Q: What is the starting design, and how does it sit on its target, a Fur family transcriptional regulator from Dyadobacter sp. 50-39?

The target sequence, possibly a single domain of the protein: MIQMIPTEISRTPVNAAQSVLVGKLRAYCHANNLRRHPKREMIVETLQSLAQGATADHLWELIYQRGPKISFAGLYYSLNWLIAAGFVEKQGQGKQMTVYRARL

The starting design, an 89-residue minibinder: DEEEEFEREAIETLKIQIRQGEEMEMKRFVKKIVKRASPKVVLKMLKAGLKEVDKLIASKKTSKKQKKSYKKMKKFLKKQYKKVKKKLQ

Here is the predicted structure of the unmutated complex.
């Protein structure tokens, strides 16, 4: 049995383990027999702190400064996964850039 | 490996953007991948995107407005494909 206590999470703010959305994401993964995804946890934590949300470019810039390397493709893939799982929503049409927000 | 994971993630992202009609987001994504990934990975991604857009153009469920958007995306993807393929030669 694998212990899922996250000792290898990137050095996020002290409140990472206390984030409501990160807690919900961890519970979701546990309930569905999915591995923890520290990069996805970092994404939801970051978006939770942004009342207005972020474009993918803006989110990439914020995450790049914080530590764990995520590819640009990996960011979009993770965002799409988080949307399908119900943790993130997006808005934008046609010529507008998509804005991603945490679903609280 | 890491390159295979990147390739898979890029292909899936591009397909989703095409299906959802996110033309501007798709163009920005493709341009970033073209700059950052190997030509081999880029060509595979673009080929997968072209297959997806052709399927959508051919679909009876696609409206006239959607077809116009898909055709714009197809033109962009073909241009990028030719550009990158020329670099390999």
């Amino acid at each position: 049995m694998i212990q899922m206590i996250p000792t290898e999470i990137s050095r996020t703010p002290v409140n990472a383990a206390q984030s409501v959305l990160v807690g919900k994401l961890r519970a979701y993964c546990h309930a569905n027999n999915l591995r923890r995804h520290p990069k996805r946890e970092m994404i939801v934590e970051t978006l939770q702190s942004l009342a207005q949300g972020a474009t993918a470019d803006h989110l990439w810039e914020l995450i790049y400064q914080r530590g764990p390397k995520i590819s640009f493709a990996g960011l979009y893939y993770s965002l799409n996964w988080l949307i399908a799982a119900g943790f993130v929503e997006k808005q934008g049409q046609g010529k507008q850039m998509t804005v991603y927000r945490a679903r609280l | 490996d890491e390159e295979e994971e990147f390739e898979r993630e890029a292909i899936e992202t591009l397909k989703i953007q095409i299906r959802q009609g996110e033309e501007m987001e798709m163009k920005r994504f493709v341009k970033k991948i073209v700059k950052r990934a190997s030509p081999k990975v880029v060509l595979k991604m673009l080929k997968a995107g072209l297959k997806e857009v052709d399927k959508l153009i051919a679909s009876k469920k696609t409206s006239k407005k959607q077809k116009k958007s898909y055709k714009k995306m197809k033109k962009f993807l073909k241009k990028q494909y030719k550009k990158v393929k020329k670099k390999l030669q």

A: Every structure and outcome here is a computer prediction, with no laboratory measurement behind it. The binder meets the target through its first two helices. On helix 1, F6 rests against target S71 and A73, E9 against A73, G74 and Y77, E12 against Y77, T13 against Y76, and I16 against N80. Binder R8 hydrogen-bonds to target Y77, and Q20 to target K90, which also forms a salt bridge with E22 in the binder's connecting loop.

On helix 2, M24 lies against target K95, E25 packs against and hydrogen-bonds to target Y76, and F29 covers target F72, A73 and Y76. Binder R28 and K32 both form salt bridges with target D57, while leaning on M97 and F72 respectively.

Q: With that design as the reference, how does E12I/E22H/M24W fare?

A: It ranks lower. Binder I12 keeps the contact with target Y77, and W24 reaches target M97 as well as K95. However, H22 only grazes target K90 and G92, where glutamate makes a salt bridge to K90. Losing that charge pair is a plausible cause, though the three mutations cannot be separated.

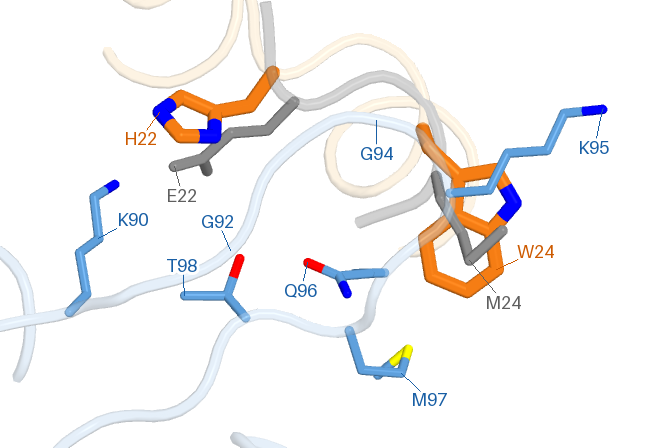
M24W and E22H near target K90, G92, K95 and M97, with old side chains in gray, new ones in orange and target residues in blue. In every panel, a dashed line is a polar contact in that particular model; the text goes by what most predictions agree on, which may be fewer bonds.

Q: What about E9L/A10I/E25D?

A: This candidate is predicted to weaken binding greatly, and it has no reliable placement on the target. In the reference, binder E9 sits against target A73, G74 and Y77, A10 just brushes A73, and E25 bonds to Y76. The shorter aspartate may fall short of that tyrosine, or the branched newcomers may crowd helix 1 against the target.

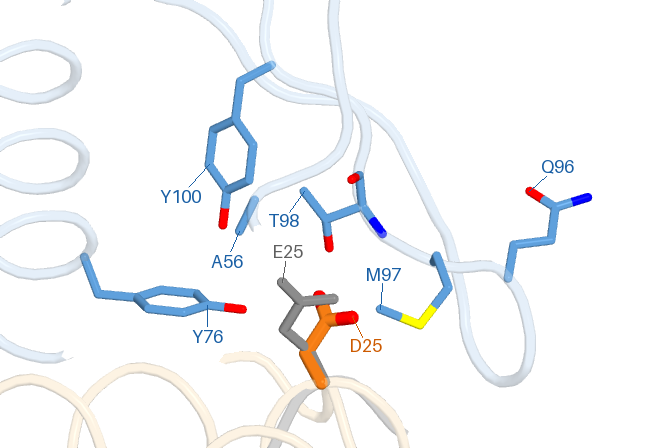
E25D, overlaid on the reference pose, near target Y76, T98 and Y100.

Q: What does I16T do?

A: The ranking hardly moves. The smaller threonine on helix 1 nearly loses touch with target N80, which suggests that the isoleucine's packing there contributes little.

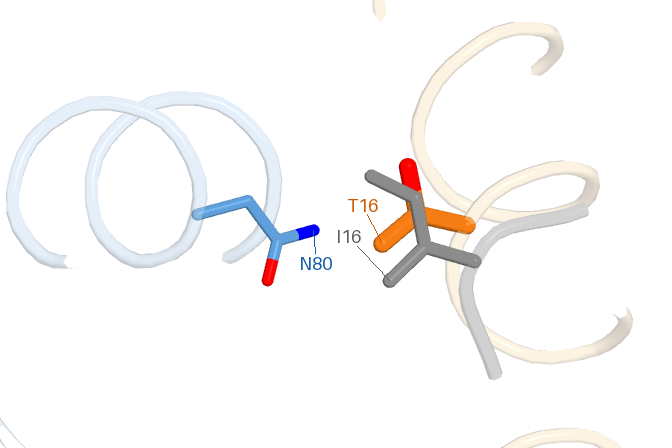
I16T beside target N80.

Q: And R36I, on helix 2?

A: Predicted binding is about the same. The arginine only skims target W60 and the isoleucine only skims target F72, so the position seems peripheral.

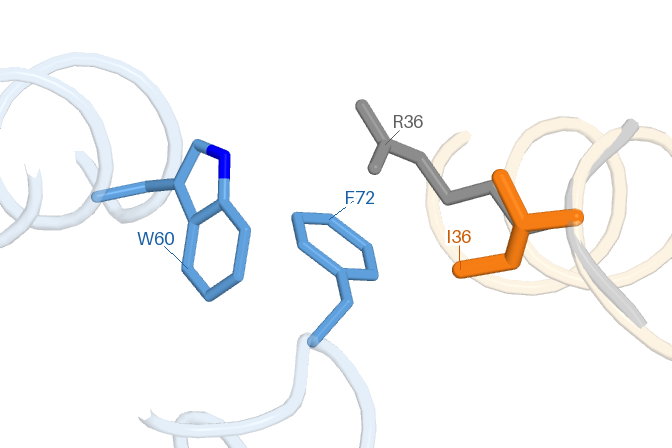
R36I with target W60 and F72.

Q: How does E9Y/T13G/F29R compare?

A: It ranks far lower, with no trustworthy bound arrangement. All three original residues pack against the target helix that carries A73 and Y76. Tyrosine adds bulk, glycine removes a side chain and tends to loosen helices, and arginine brings a charge to a largely nonpolar patch. Any of these could be responsible.

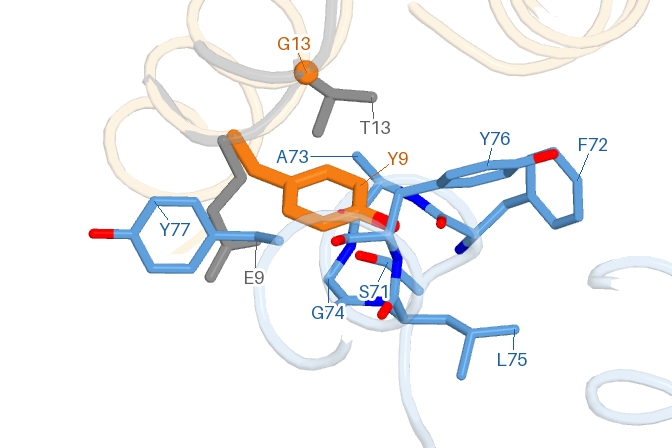
E9Y and T13G, overlaid on the reference pose, near target A73, G74, Y76 and Y77.

Q: What happens with E25S alone?

A: It is predicted to diminish binding sharply. The serine on helix 2 finds a hydrogen bond to target T98, but gives up both the bond and the packing with target Y76. Glutamate's hold on that tyrosine therefore looks important.

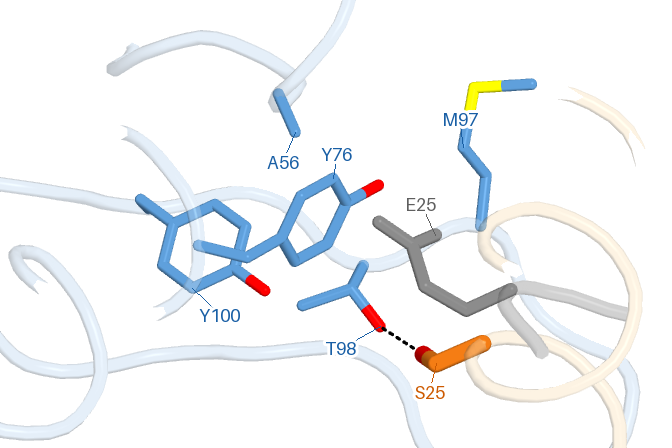
E25S among target Y76, T98 and Y100.

Q: Where does E9D/I16L/M24Q land?

A: About level with the reference, which remains the starting design. Binder D9 still meets target A73, G74 and Y77, L16 meets N80, and Q24 meets K95. Each replacement keeps the charge or rough size of the original, which may be why the contacts survive.

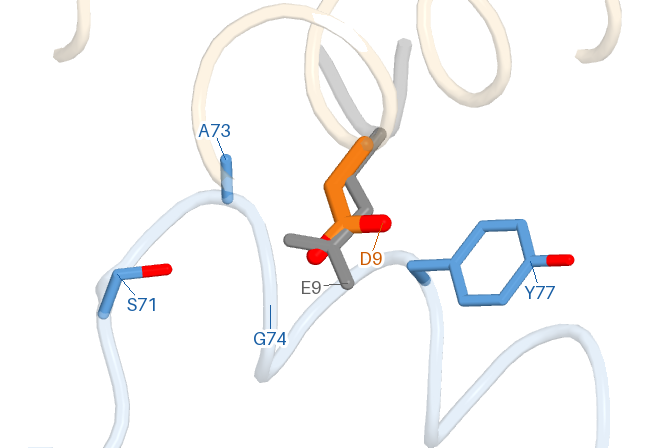
E9D near target S71, A73, G74 and Y77.

Q: What is the effect of M24Y?

A: It is predicted to strengthen binding, and this candidate becomes the reference. Where methionine touches only target K95, tyrosine lies along K95, Q96 and M97, so its flat ring probably covers this target loop better. Tryptophan also widens the contact, but its lower-ranking candidate carries two other mutations, leaving its own effect unknown.

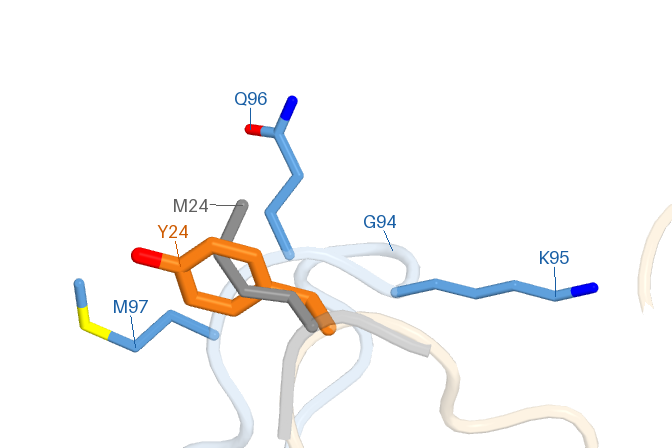
M24Y beside target G94, K95, Q96 and M97.

Q: With Y24 in place, what does E25A do?

A: The candidate ranks much lower. In this reference, binder E25 packs against target Y76 and hydrogen-bonds to both Y76 and the backbone of target T98. Alanine has neither the reach nor a polar tip, and makes no lasting contact, which likely explains the drop.

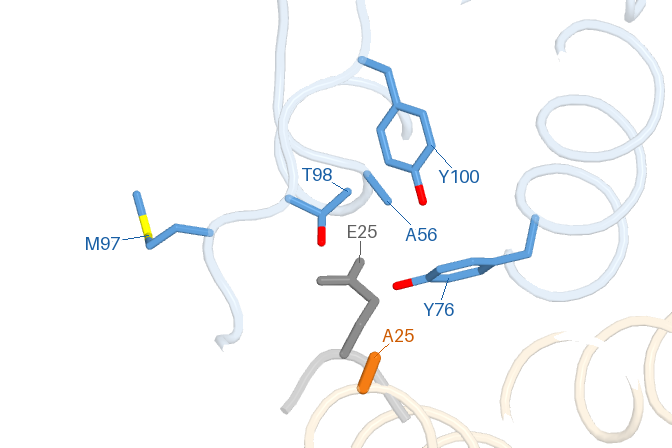
E25A near target Y76, M97 and T98.

Q: How about V42T, on helix 3?

A: It leaves predicted binding essentially unchanged. Neither side chain has a stable contact with the target. Elsewhere, binder E9 picks up packing against target G74, without evident benefit.

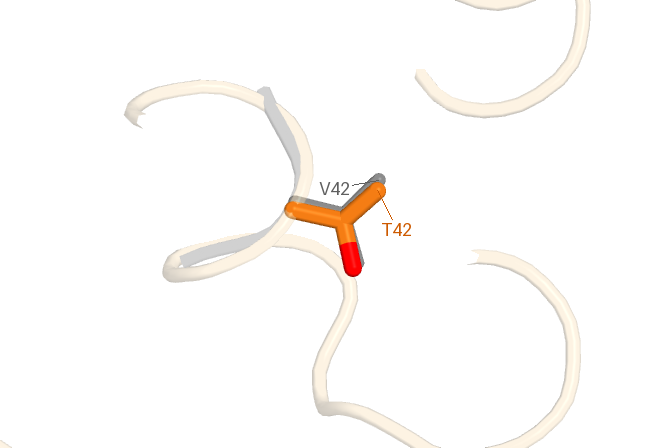
V42T, with no target residue close enough to be drawn.

Q: And T13V, on helix 1?

A: It ranks about the same and is not kept. Valine swaps threonine's hydroxyl for a methyl group and touches target Y77 as well as Y76. A nonpolar group is a reasonable neighbor for those rings, but the added contact brings no clear gain.

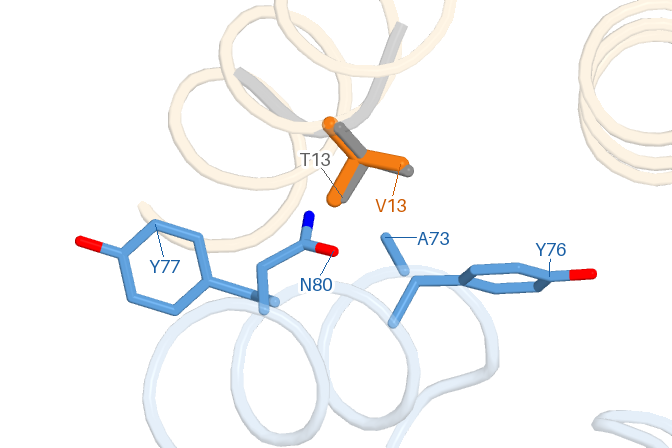
T13V with target A73, Y76, Y77 and N80.

Q: What comes of E25Q?

A: It is predicted to weaken binding, though less than serine or alanine at this position. Glutamine still packs against target Y76 and hydrogen-bonds to target T98 and Y100, but the bond to Y76 is gone. Matching glutamate's length seems to preserve part of the interaction, while the rest may need the carboxylate, a strong acceptor for a tyrosine hydroxyl.

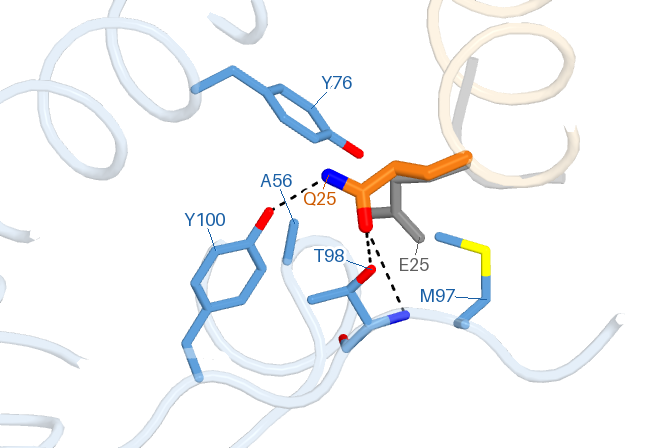
E25Q among target Y76, T98 and Y100.

Q: How does V41I rank?

A: Roughly even with the reference. This helix 3 position does not engage the target steadily with either valine or the slightly larger isoleucine.

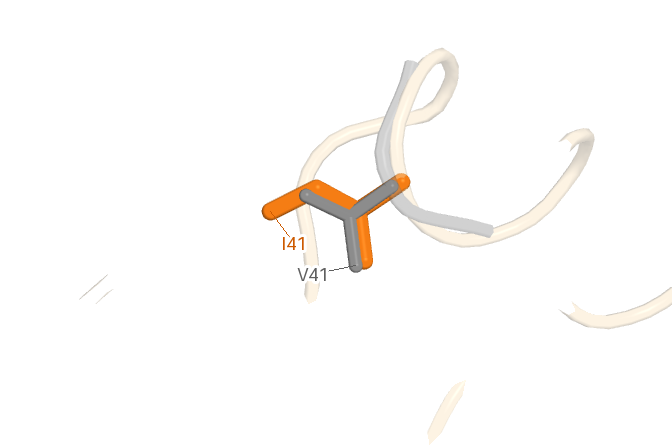
V41I, with no target residue near enough to show.

Q: What does A58K do?

A: Predicted binding holds steady. The mutation adds a positive charge to helix 3, but the lysine, like the alanine, has no regular partner on the target.

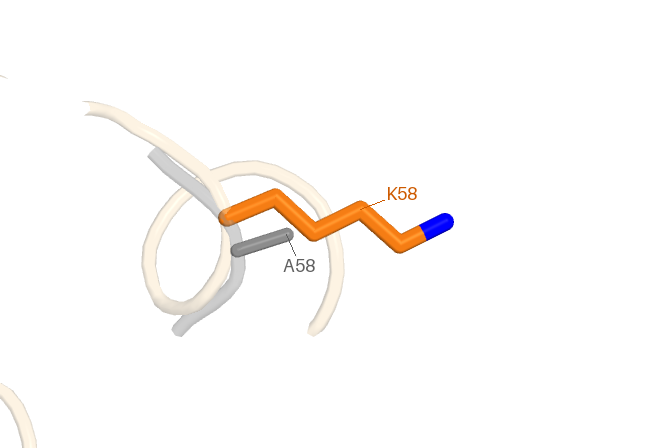
A58K, with no target residue within drawing range.

Q: And R19K?

A: It makes no appreciable difference to the ranking. Although it sits on helix 1, neither residue keeps in contact with the target, and the charge is conserved.

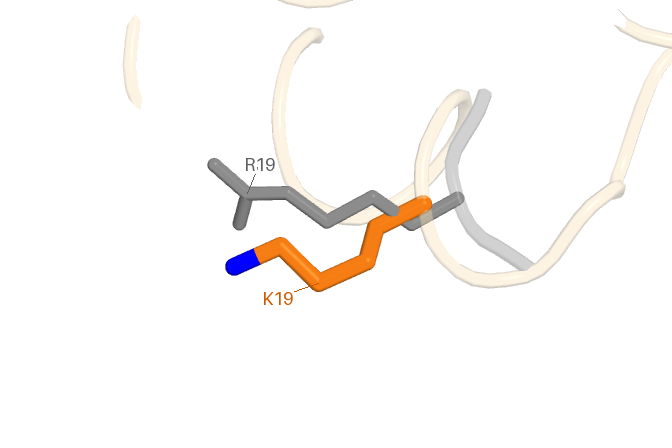
R19K, with no target residue close enough to appear.

Q: How does F6Y/E9N/E25Y fare?

A: It is predicted to diminish binding severely, and the binder's placement becomes uncertain. In the reference, binder F6 rests on target S71 and A73, and E9 on A73 and Y77. Exchanging E25, with its bonds to target Y76 and T98, for a bulky ring is the likeliest cause given the single mutations there, but the helix 1 changes may contribute.

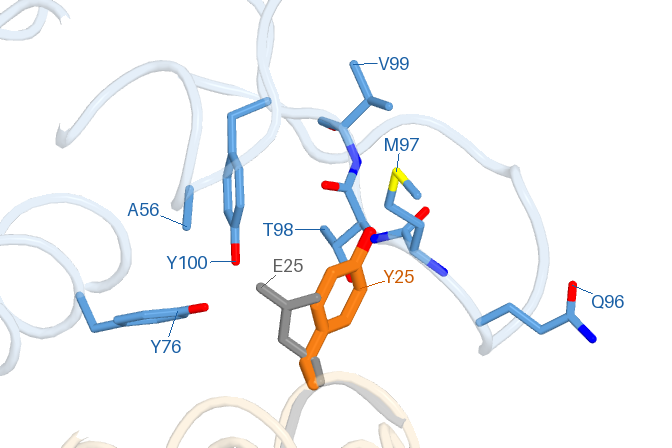
E25Y, overlaid on the reference pose, near target Y76, T98 and Y100.

Q: What about R8H/T13V/S69T?

A: This candidate ranks higher and becomes the reference. Binder R8, bonded to target Y77 in the starting design, has no steady contact in the Y24 design, and H8 only brushes that ring. V13 again packs against target Y76 and Y77, while position 69, on binder helix 4, has no lasting target contact before or after. Since T13V alone changes little, the gain presumably involves the other mutations or the combination. The contacts do not settle how.

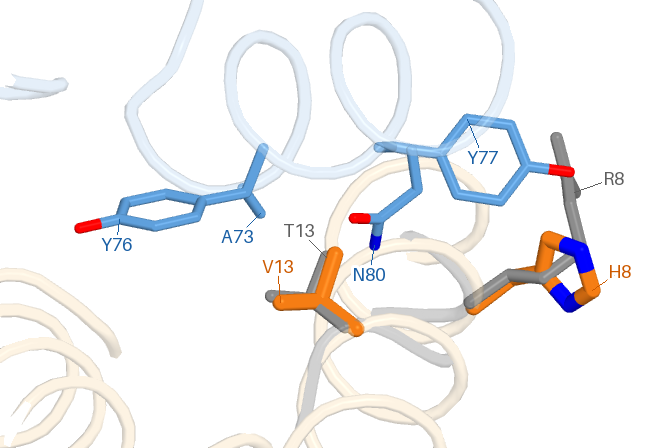
T13V and R8H near target A73, Y76, Y77 and N80.

Q: Which design is best overall?

A: The one carrying R8H/T13V/M24Y/S69T, which ranks higher than the start and has a confidently predicted interface.

Its sequence: DEEEEFEHEAIEVLKIQIRQGEEYEMKRFVKKIVKRASPKVVLKMLKAGLKEVDKLIASKKTSKKQKKTYKKMKKFLKKQYKKVKKKLQ

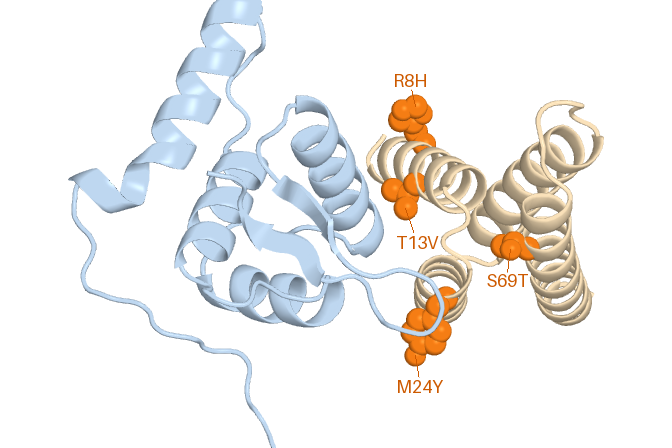
The whole final complex, with the target in pale blue, the binder in pale orange and side chains that differ from the start as orange spheres.

Q: What does this target want from a binder?

A: Most clearly, the predictions favor glutamate at binder position 25, reaching target Y76 and the T98 backbone, and tyrosine at 24, lying along the target loop from K95 to M97.

Around these, the best design sets nonpolar F6, V13 and F29 against the target surface formed by A73, Y76 and Y77, with binder E9 and E12 also packing there. Threonine does about as well as valine at 13 when compared alone. Acidic E22 and polar Q20 meet target K90, and basic R28 and K32 meet target D57. Those pairings and the two phenylalanines are supported by modelled contacts, with no single mutation isolating their value. Binder positions 16, 19, 36, 41, 42 and 58 tolerate the single mutations tried, without gain.

The predictions argue against shortening or neutralizing E25. More tentatively, because the evidence comes from combined mutations, they also disfavor breaking the E22 salt bridge, or placing a bulky residue at 9, glycine at 13 or a charge at 29.